# Tuning a minibinder against a LuxR-type helix-turn-helix domain

The target was a protein from Hyphomicrobiales containing a LuxR-type helix-turn-helix domain, and the sequence used may represent just one domain of it. Its modelled binding site was a mostly helical surface of aromatic, aliphatic and polar side chains.

Target sequence: MADVQEVVLSERERQCLRWVEKGKSSWAIAVILGVSENTVNFHVKNAMRKLETTSRTQCVVKARRLGLLD

The starting design, a 91-residue minibinder: EEEVSEEGYTPEERKILRAGLRTIRAGEVLLEIAREKGVGADEAREVKEALRELREVYAGASPERIRTLLRAVRKLSALLAKLRAKILEAQ

Co-folded model of the target and the binder:
Amino acid sequence: MADVQEVVLSERERQCLRWVEKGKSSWAIAVILGVSENTVNFHVKNAMRKLETTSRTQCVVKARRLGLLD
Amino acid sequence: EEEVSEEGYTPEERKILRAGLRTIRAGEVLLEIAREKGVGADEAREVKEALRELREVYAGASPERIRTLLRAVRKLSALLAKLRAKILEAQ
């Protein structure tokens, strides 16, 4: 069993990843959520760390596969 | 994305030019999202009108008209905040 099956993403991390999945840049996500681009990057980086991934695409794919973005 | 000549503007005025371009792009993003979600029709209409106005101001832009540009940018920014609130409300 992989540790990532017990991963808990924050609501902000999930929000950011759902928009990443739709192809939005960090800047666009920041516009949509009303936060800074740095804040978006922070959440995506944290999600990547929690899911042990090295790219945003890999992170979104893994999060979706694990049912974390429903 | 629009390109605007910065010739003849002060550094401070160039900041206003660039802020307006970023605000236009933000408006385009929020309008697309509002349309996709089917929310904020009244707010979206106001944003579309302000975007058209701002684009027209850019078409005739000059350093002498920088205050007109700043007013149009500020109007659009305020309307974007309202549209964003409607989008997030529908989350």
């Amino acid at each position: 069993m992989a540790d990532v099956q017990e991963v808990v993403l924050s609501e902000r991390e999930r929000q950011c990843l759902r928009w990443v999945e739709k192809g939005k840049s960090s800047w666009a996500i920041a516009v949509i959520l009303g936060v800074s681009e740095n804040t978006v990057n922070f959440h995506v980086k944290n999600a990547m760390r929690k899911l042990e991934t090295t790219s945003r695409t890999q992170c979104v794919v893994k999060a979706r596969r694990l049912g974390l973005l429903d | 994305e629009e390109e605007v000549s910065e010739e003849g503007y002060t550094p401070e005025e160039r900041k206003i030019l660039r802020a307006g371009l970023r605000t236009i792009r933000a408006g385009e993003v929020l309008l697309e999202i509002a349309r996709e979600k089917g929310v904020g029709a009244d707010e979206a209409r106001e944003v579309k009108e302000a975007l058209r106005e701002l684009r027209e101001v850019y078409a005739g832009a000059s350093p002498e008209r920088i205050r007109t540009l700043l007013r149009a940018v500020r109007k659009l920014s305020a309307l974007l905040a309202k549209l964003r609130a409607k989008i997030l409300e529908a989350q």

Every structure and binding outcome described here was computed rather than measured. Each variant was made from the template, meaning the best design so far, and all substitutions were in the binder.

## 1. Positions 26 and 84

Changing Ala26 to Thr and Arg84 to Tyr rendered the binder less sticky toward the target in the prediction. The substitutions added a branched polar group to helix 1 and an aromatic ring to helix 3. Neither this variant nor the start could be placed reliably on the target, so contacts offered no explanation.

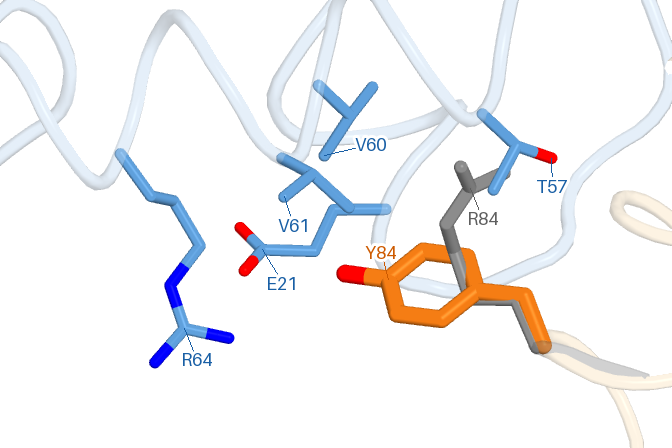
Arg84 to Tyr near target Glu21, Val61 and Arg64, with the old binder overlaid on the new pose, the old side chain gray, the new one orange and target residues blue. The close-ups each come from a single predicted structure, whose polar contacts are dashed; the text follows the consensus of the predictions, so the two can differ.

## 2. Positions 32 and 88

With Glu32 changed to Tyr and Leu88 to Phe, the predicted interface became weaker. Helices 1 and 3 each gained an aromatic ring, but the binding geometry remained uncertain.

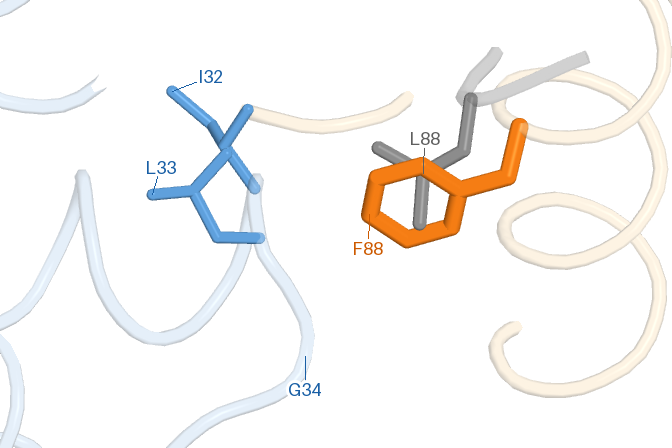
Leu88 to Phe beside target Ile32, Leu33 and Gly34.

## 3. Positions 30 and 88

Against the template, Leu30 to Trp with Leu88 to Ser likely lost on binding. One leucine became much bulkier and the other small and polar. Without a dependable pose, neither could be singled out.

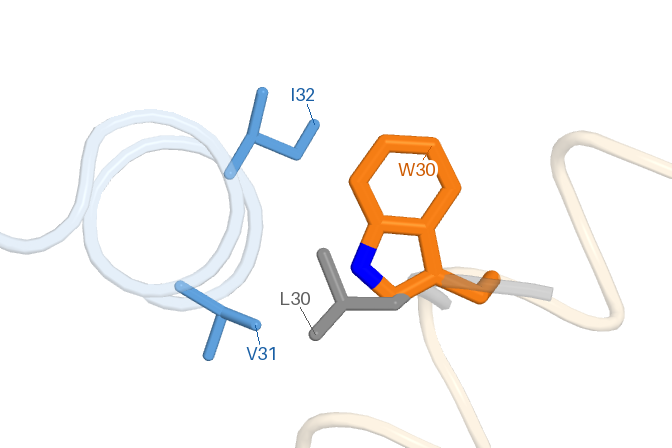
Leu30 to Trp beside target Val31 and Ile32.

## 4. Positions 25 and 88

Arg25 to His with Leu88 to Arg was expected to leave the complex about as stable as before. The pair effectively moved a positive charge from helix 1 to helix 3 without settling how the binder docked. The start remained the template.

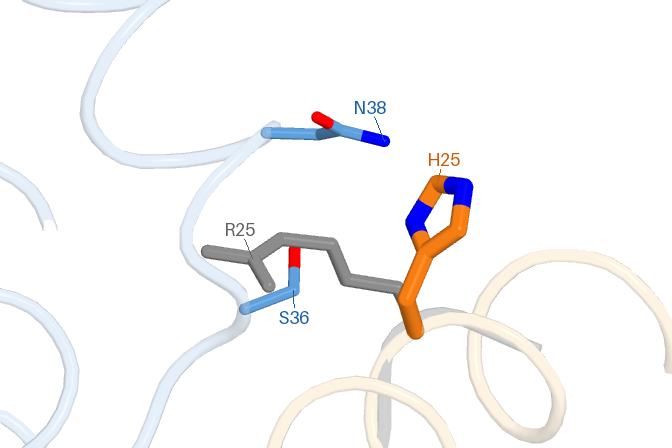
Arg25 to His near target Ser36 and Asn38, with the old binder overlaid on the new pose.

## 5. Positions 25 and 88

If Arg25 were changed to Trp and Leu88 to Val, binding would probably be compromised. Tryptophan offered a broad ring and valine a shorter hydrophobic group, but no trustworthy interface emerged.

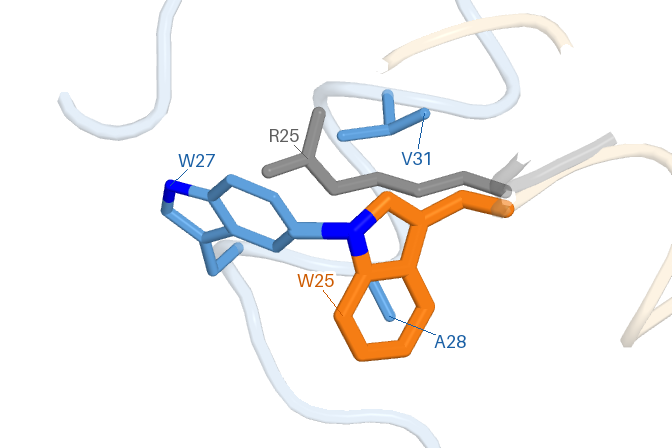
Arg25 to Trp near target Trp27, Ala28 and Val31, with the old binder overlaid on the new pose.

## 6. Positions 33 and 88

Ile33 to Lys with Leu88 to Val made the modelled binder less sticky. Both removed branched hydrocarbon bulk, and lysine added a charge to helix 1. The docking was again too uncertain to explain the result.

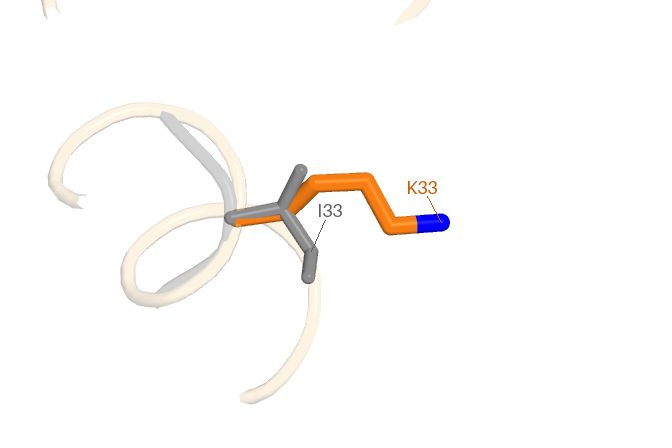
Ile33 to Lys, with the old binder overlaid on the new pose and no target residue near enough to draw.

## 7. Positions 30 and 33

Under Leu30 to Arg and Ile33 to Leu, the computed interface became weaker. Arginine was the more drastic of these helix 1 changes, but there were no reliable contacts to interpret.

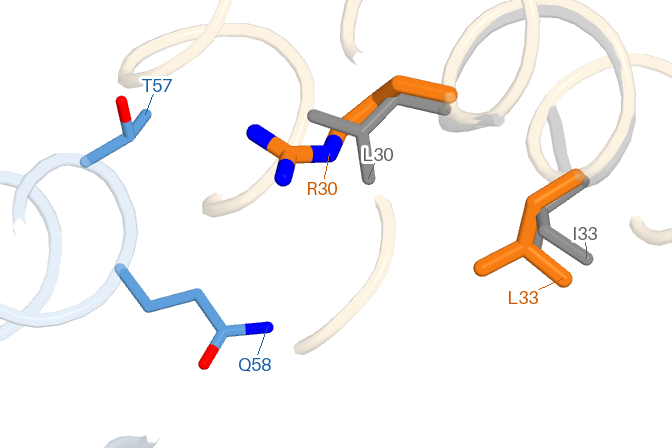
Leu30 to Arg and Ile33 to Leu near target Thr57 and Gln58, with the old binder overlaid on the new pose.

## 8. Position 37

Against the template, Lys37 to Glu likely won on binding, and by a wide margin. The previously ill-defined complex now had a clear arrangement, in which Glu37 on helix 1 lay against target Lys22 and formed a salt bridge with it. The original lysine would have brought like charges together, so the reversal plausibly turned repulsion into attraction. This variant became the template.

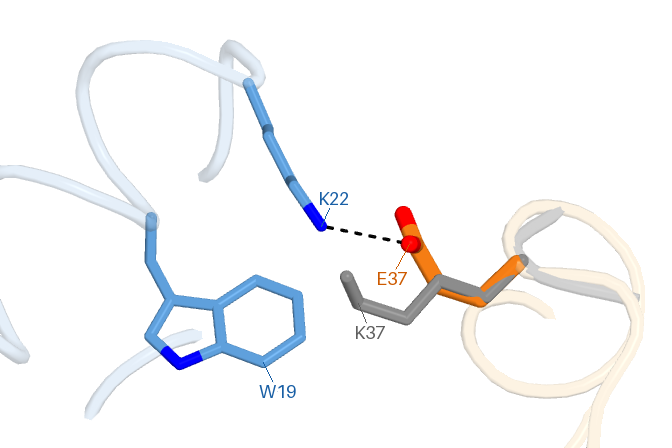
Lys37 to Glu beside target Trp19 and Lys22, with the old binder overlaid on the new pose.

## 9. Positions 88 and 91

Leu88 to Met with Gln91 to Val was expected to weaken the complex. On helix 3, Leu88 had touched target Ile32, whereas methionine met target Leu33. At the binder's tail, Gln91 had rested on target Trp19 and hydrogen-bonded to Lys22. Valine contacted both, plus target Arg18, but lacked that bond. Losing the polar interaction may have mattered, even though binder Glu37 gained a salt bridge to target Lys24.

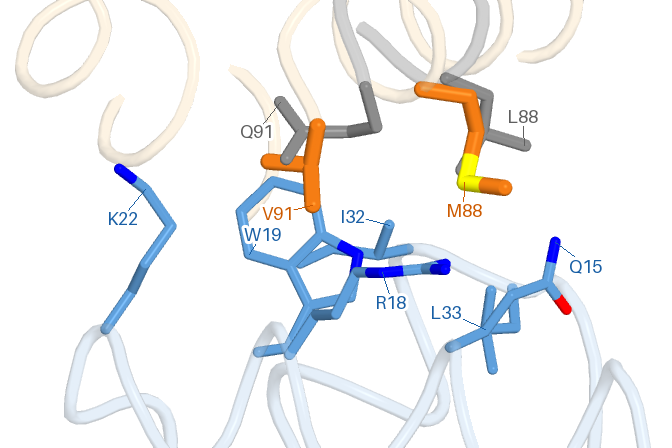
Gln91 to Val and Leu88 to Met near target Arg18, Trp19, Lys22, Ile32 and Leu33.

## 10. Positions 33 and 87

If Ile33 were changed to Phe and Ile87 to Leu, binding would probably suffer. Phenylalanine kept the contacts of Ile33 with target Trp19 and Ile32. On helix 3, position 87 lost its hold on target Trp19 and Leu88 left target Ile32, while Arg84 reached target Gly34. The larger ring may have crowded the interface, although its effect was not isolated.

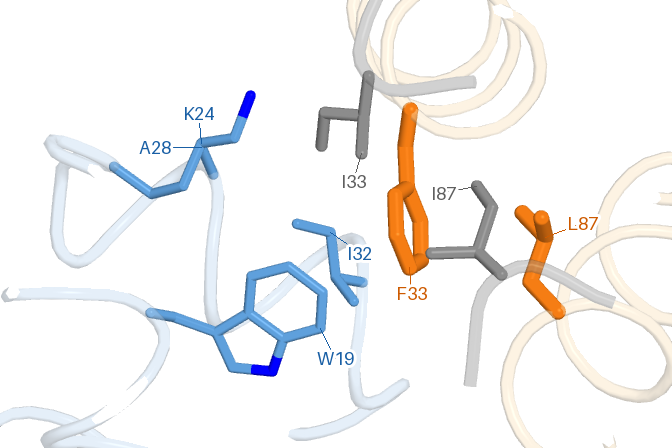
Ile33 to Phe and Ile87 to Leu near target Trp19, Lys24, Ala28 and Ile32.

## 11. Position 30

Leu30 to Arg rendered the binder far less sticky in the prediction. Leucine had nestled against target Val31 and Ile32, and with arginine the binder no longer docked convincingly. Those hydrocarbon side chains cannot compensate a charged group for losing its surrounding water, which probably explained the drop.

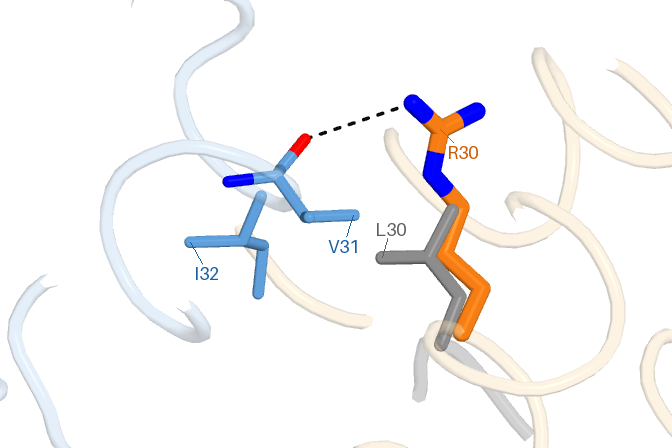
Leu30 to Arg beside target Val31 and Ile32.

## 12. Positions 36 and 88

Under Glu36 to Arg and Leu88 to Lys, the predicted interface became much weaker. Glu36 on helix 1 had formed a salt bridge with target Lys24, and Leu88 had touched target Ile32. Afterward, the pose was unresolved. A positive charge facing a lysine, or another facing a hydrophobic patch, could have been responsible.

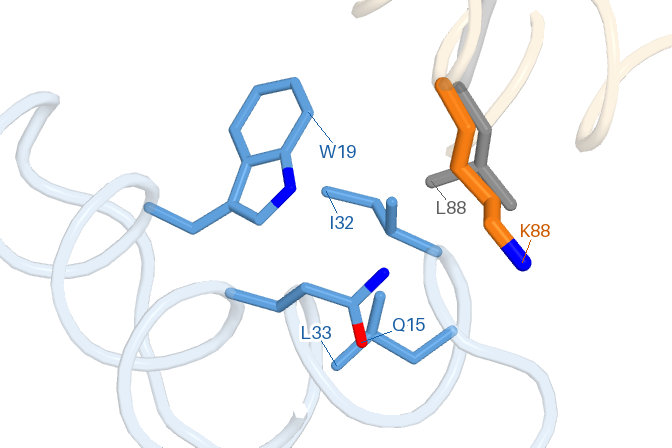
Leu88 to Lys near target Gln15, Trp19, Ile32 and Leu33.

## 13. Position 84

Against the template, Arg84 to Met likely lost heavily on binding. From helix 3, arginine had hydrogen-bonded to the backbone of target Val31 while leaning on Ile32. Methionine left no dependable pose. Its side chain can pack but cannot donate a hydrogen bond, suggesting that arginine's polar tip helped to position the binder.

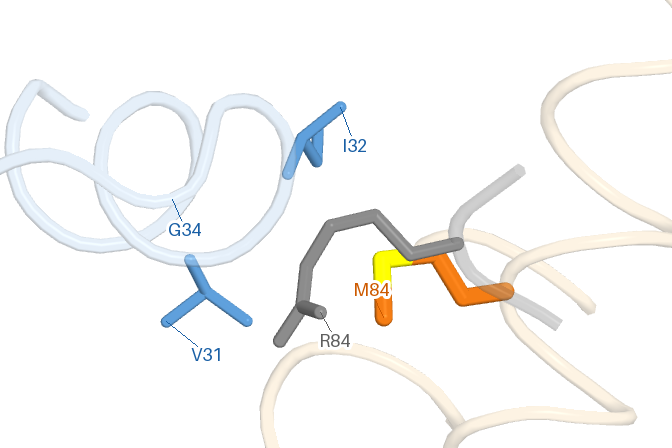
Arg84 to Met beside target Val31, Ile32 and Gly34.

## 14. Positions 25 and 30

Arg25 to Lys with Leu30 to Phe was expected to weaken the complex. Lysine lost arginine's glancing contact with target Trp27, while phenylalanine retained leucine's partners, target Val31 and Ile32. Nearby, binder Val29 lost target Val31 and Leu88 lost target Ile32, perhaps because the ring disturbed a close fit. A new salt bridge from binder Glu32 to target Lys24 and a hydrogen bond from Arg84 to the backbone of target Leu33 apparently did not compensate.

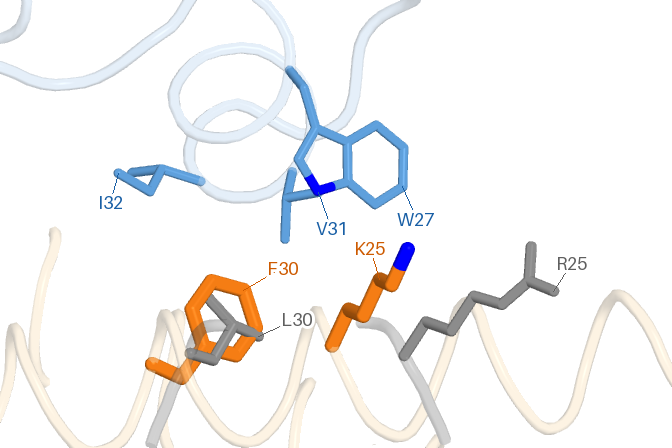
Leu30 to Phe and Arg25 to Lys near target Trp27, Val31 and Ile32.

## 15. Positions 37 and 91

If Glu37 were changed to Phe and Gln91 to Asp, binding would probably be severely compromised. Phenylalanine lay against target Trp19 and Lys22 but could not preserve the salt bridge. Aspartate only grazed target Gln15 and Trp19, giving up glutamine's hydrogen bond. Binder Ile87 and Leu88 also parted from target Trp19 and Ile32, respectively. The loss of polar partners for target Lys22 was a plausible cause.

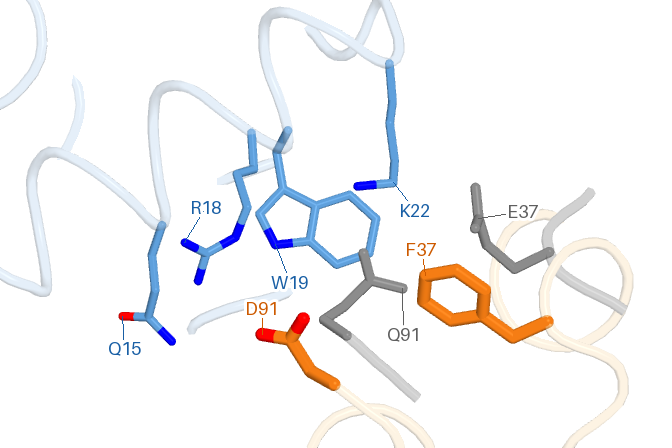
Glu37 to Phe and Gln91 to Asp near target Gln15, Arg18, Trp19 and Lys22.

## 16. Positions 30 and 37

Leu30 to Trp with Glu37 to Asp made the modelled binder far less sticky. Tryptophan kept target Ile32 but lost Val31, and aspartate, despite its negative charge, made no lasting contact. Binder Val29 gained target Ile32, but Arg84, Ile87 and Leu88 all lost packing. Aspartate may have been too short to reach target Lys22, tryptophan too bulky to let helix 3 settle, or both.

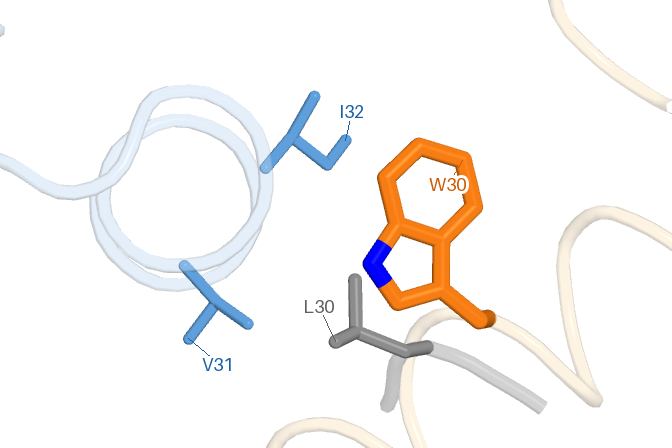
Leu30 to Trp beside target Val31 and Ile32.

## 17. Position 25

Under Arg25 to Ile, the computed interface became weaker. Isoleucine sat against target Trp27, which arginine had only brushed, but binder Val29 lost target Ala28 and Leu88 lost target Ile32. A closer local contact seemed to come at the expense of the wider fit.

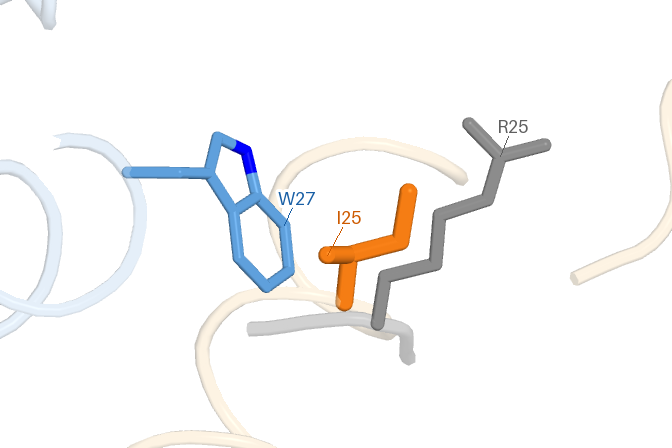
Arg25 to Ile beside target Trp27.

## 18. Positions 31 and 33

Against the template, Leu31 to Arg with Ile33 to Ala likely won on binding by a large margin. Position 31 on helix 1 had no persistent target contact in either form, and alanine still touched target Trp19 and Ile32, as isoleucine had. Around it, binder Val29 gained target Ile32, Arg84 gained target Gly34, Leu88 shifted from target Ile32 to Leu33, and Ile87 left target Trp19.

The smaller side chain may have let the helices seat better, consistent with the poorer showing of the Phe33 variant. An indirect contribution from Arg31 could not be excluded. Both substitutions entered the template.

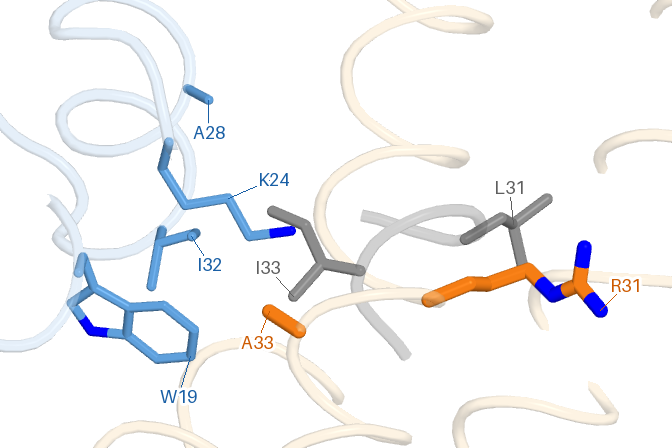
Ile33 to Ala and Leu31 to Arg, with target Trp19, Lys24, Ala28 and Ile32.

## 19. Positions 10 and 36

Thr10 to Ser with Glu36 to Leu was expected to strengthen the complex. Position 10, in a loop, made no sustained target contact before or after. Leu36 exchanged the salt bridge to target Lys24 for light contacts with target Trp19, Lys22 and Lys24. Exposed salt bridges often contribute little, and leucine may have suited the ring and the lysines' hydrocarbon stems, but such faint contacts did not fully explain the gain. Both substitutions were kept.

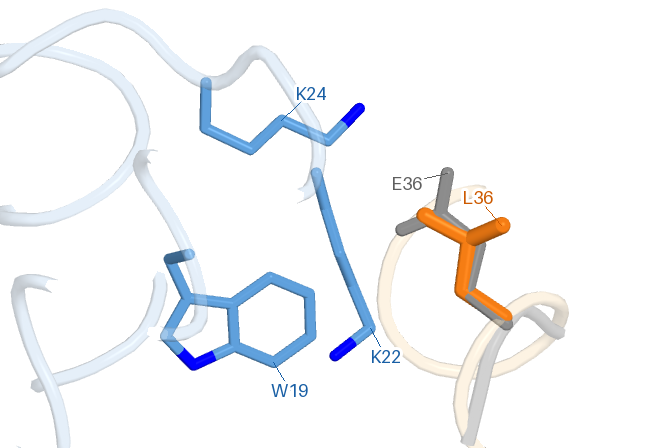
Glu36 to Leu beside target Trp19, Lys22 and Lys24.

## The best design

Variant 19 was the best overall, with predicted binding far better than the start and a confidently modelled interface. It carried Thr10 to Ser, Leu31 to Arg, Ile33 to Ala, Glu36 to Leu and Lys37 to Glu.

Final sequence: EEEVSEEGYSPEERKILRAGLRTIRAGEVLREAARLEGVGADEAREVKEALRELREVYAGASPERIRTLLRAVRKLSALLAKLRAKILEAQ

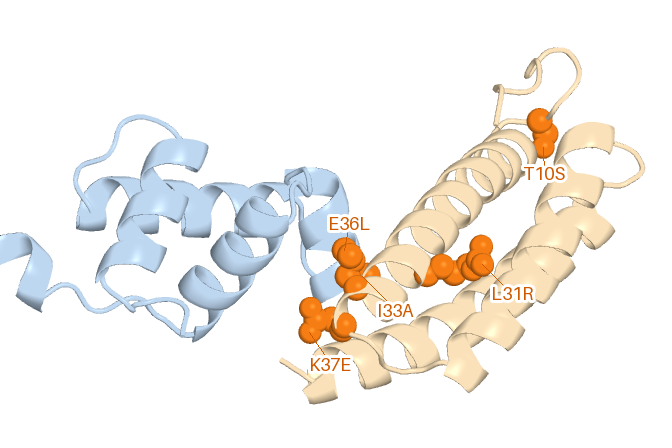
The whole final complex, with the target pale blue, the binder pale orange and side chains that differ from the start as orange spheres.

## What this target wants from a binder

The predictions favored a compact hydrophobic face on helix 1. Binder Ala26, Val29, Leu30 and Ala33 together covered target Trp19, Trp27, Ala28, Val31 and Ile32, with binder Arg25 resting on target Trp27. Leucine suited position 30, and a small side chain appeared to suit position 33, although alanine was only tested alongside Arg31.

The clearest polar preferences, each supported by a single substitution, were glutamate at position 37 to pair with target Lys22 and arginine at position 84 to bond to the backbone of target Val31. Binder Leu88 against target Leu33 and Gln91, hydrogen-bonded to target Trp19 in the final model, completed the interface. Position 36 did not need an acid.

The predictions disfavored a positive charge at binder position 30 or 37, methionine at 84 and isoleucine at 25. On the less certain evidence of paired substitutions, they also argued against aromatic bulk at 30, 33 or 37, a shorter acid at 37, and positive charges at 36 and 88 together. Across the series, they favored side chains that fitted the interface as a whole over those that merely added a local contact.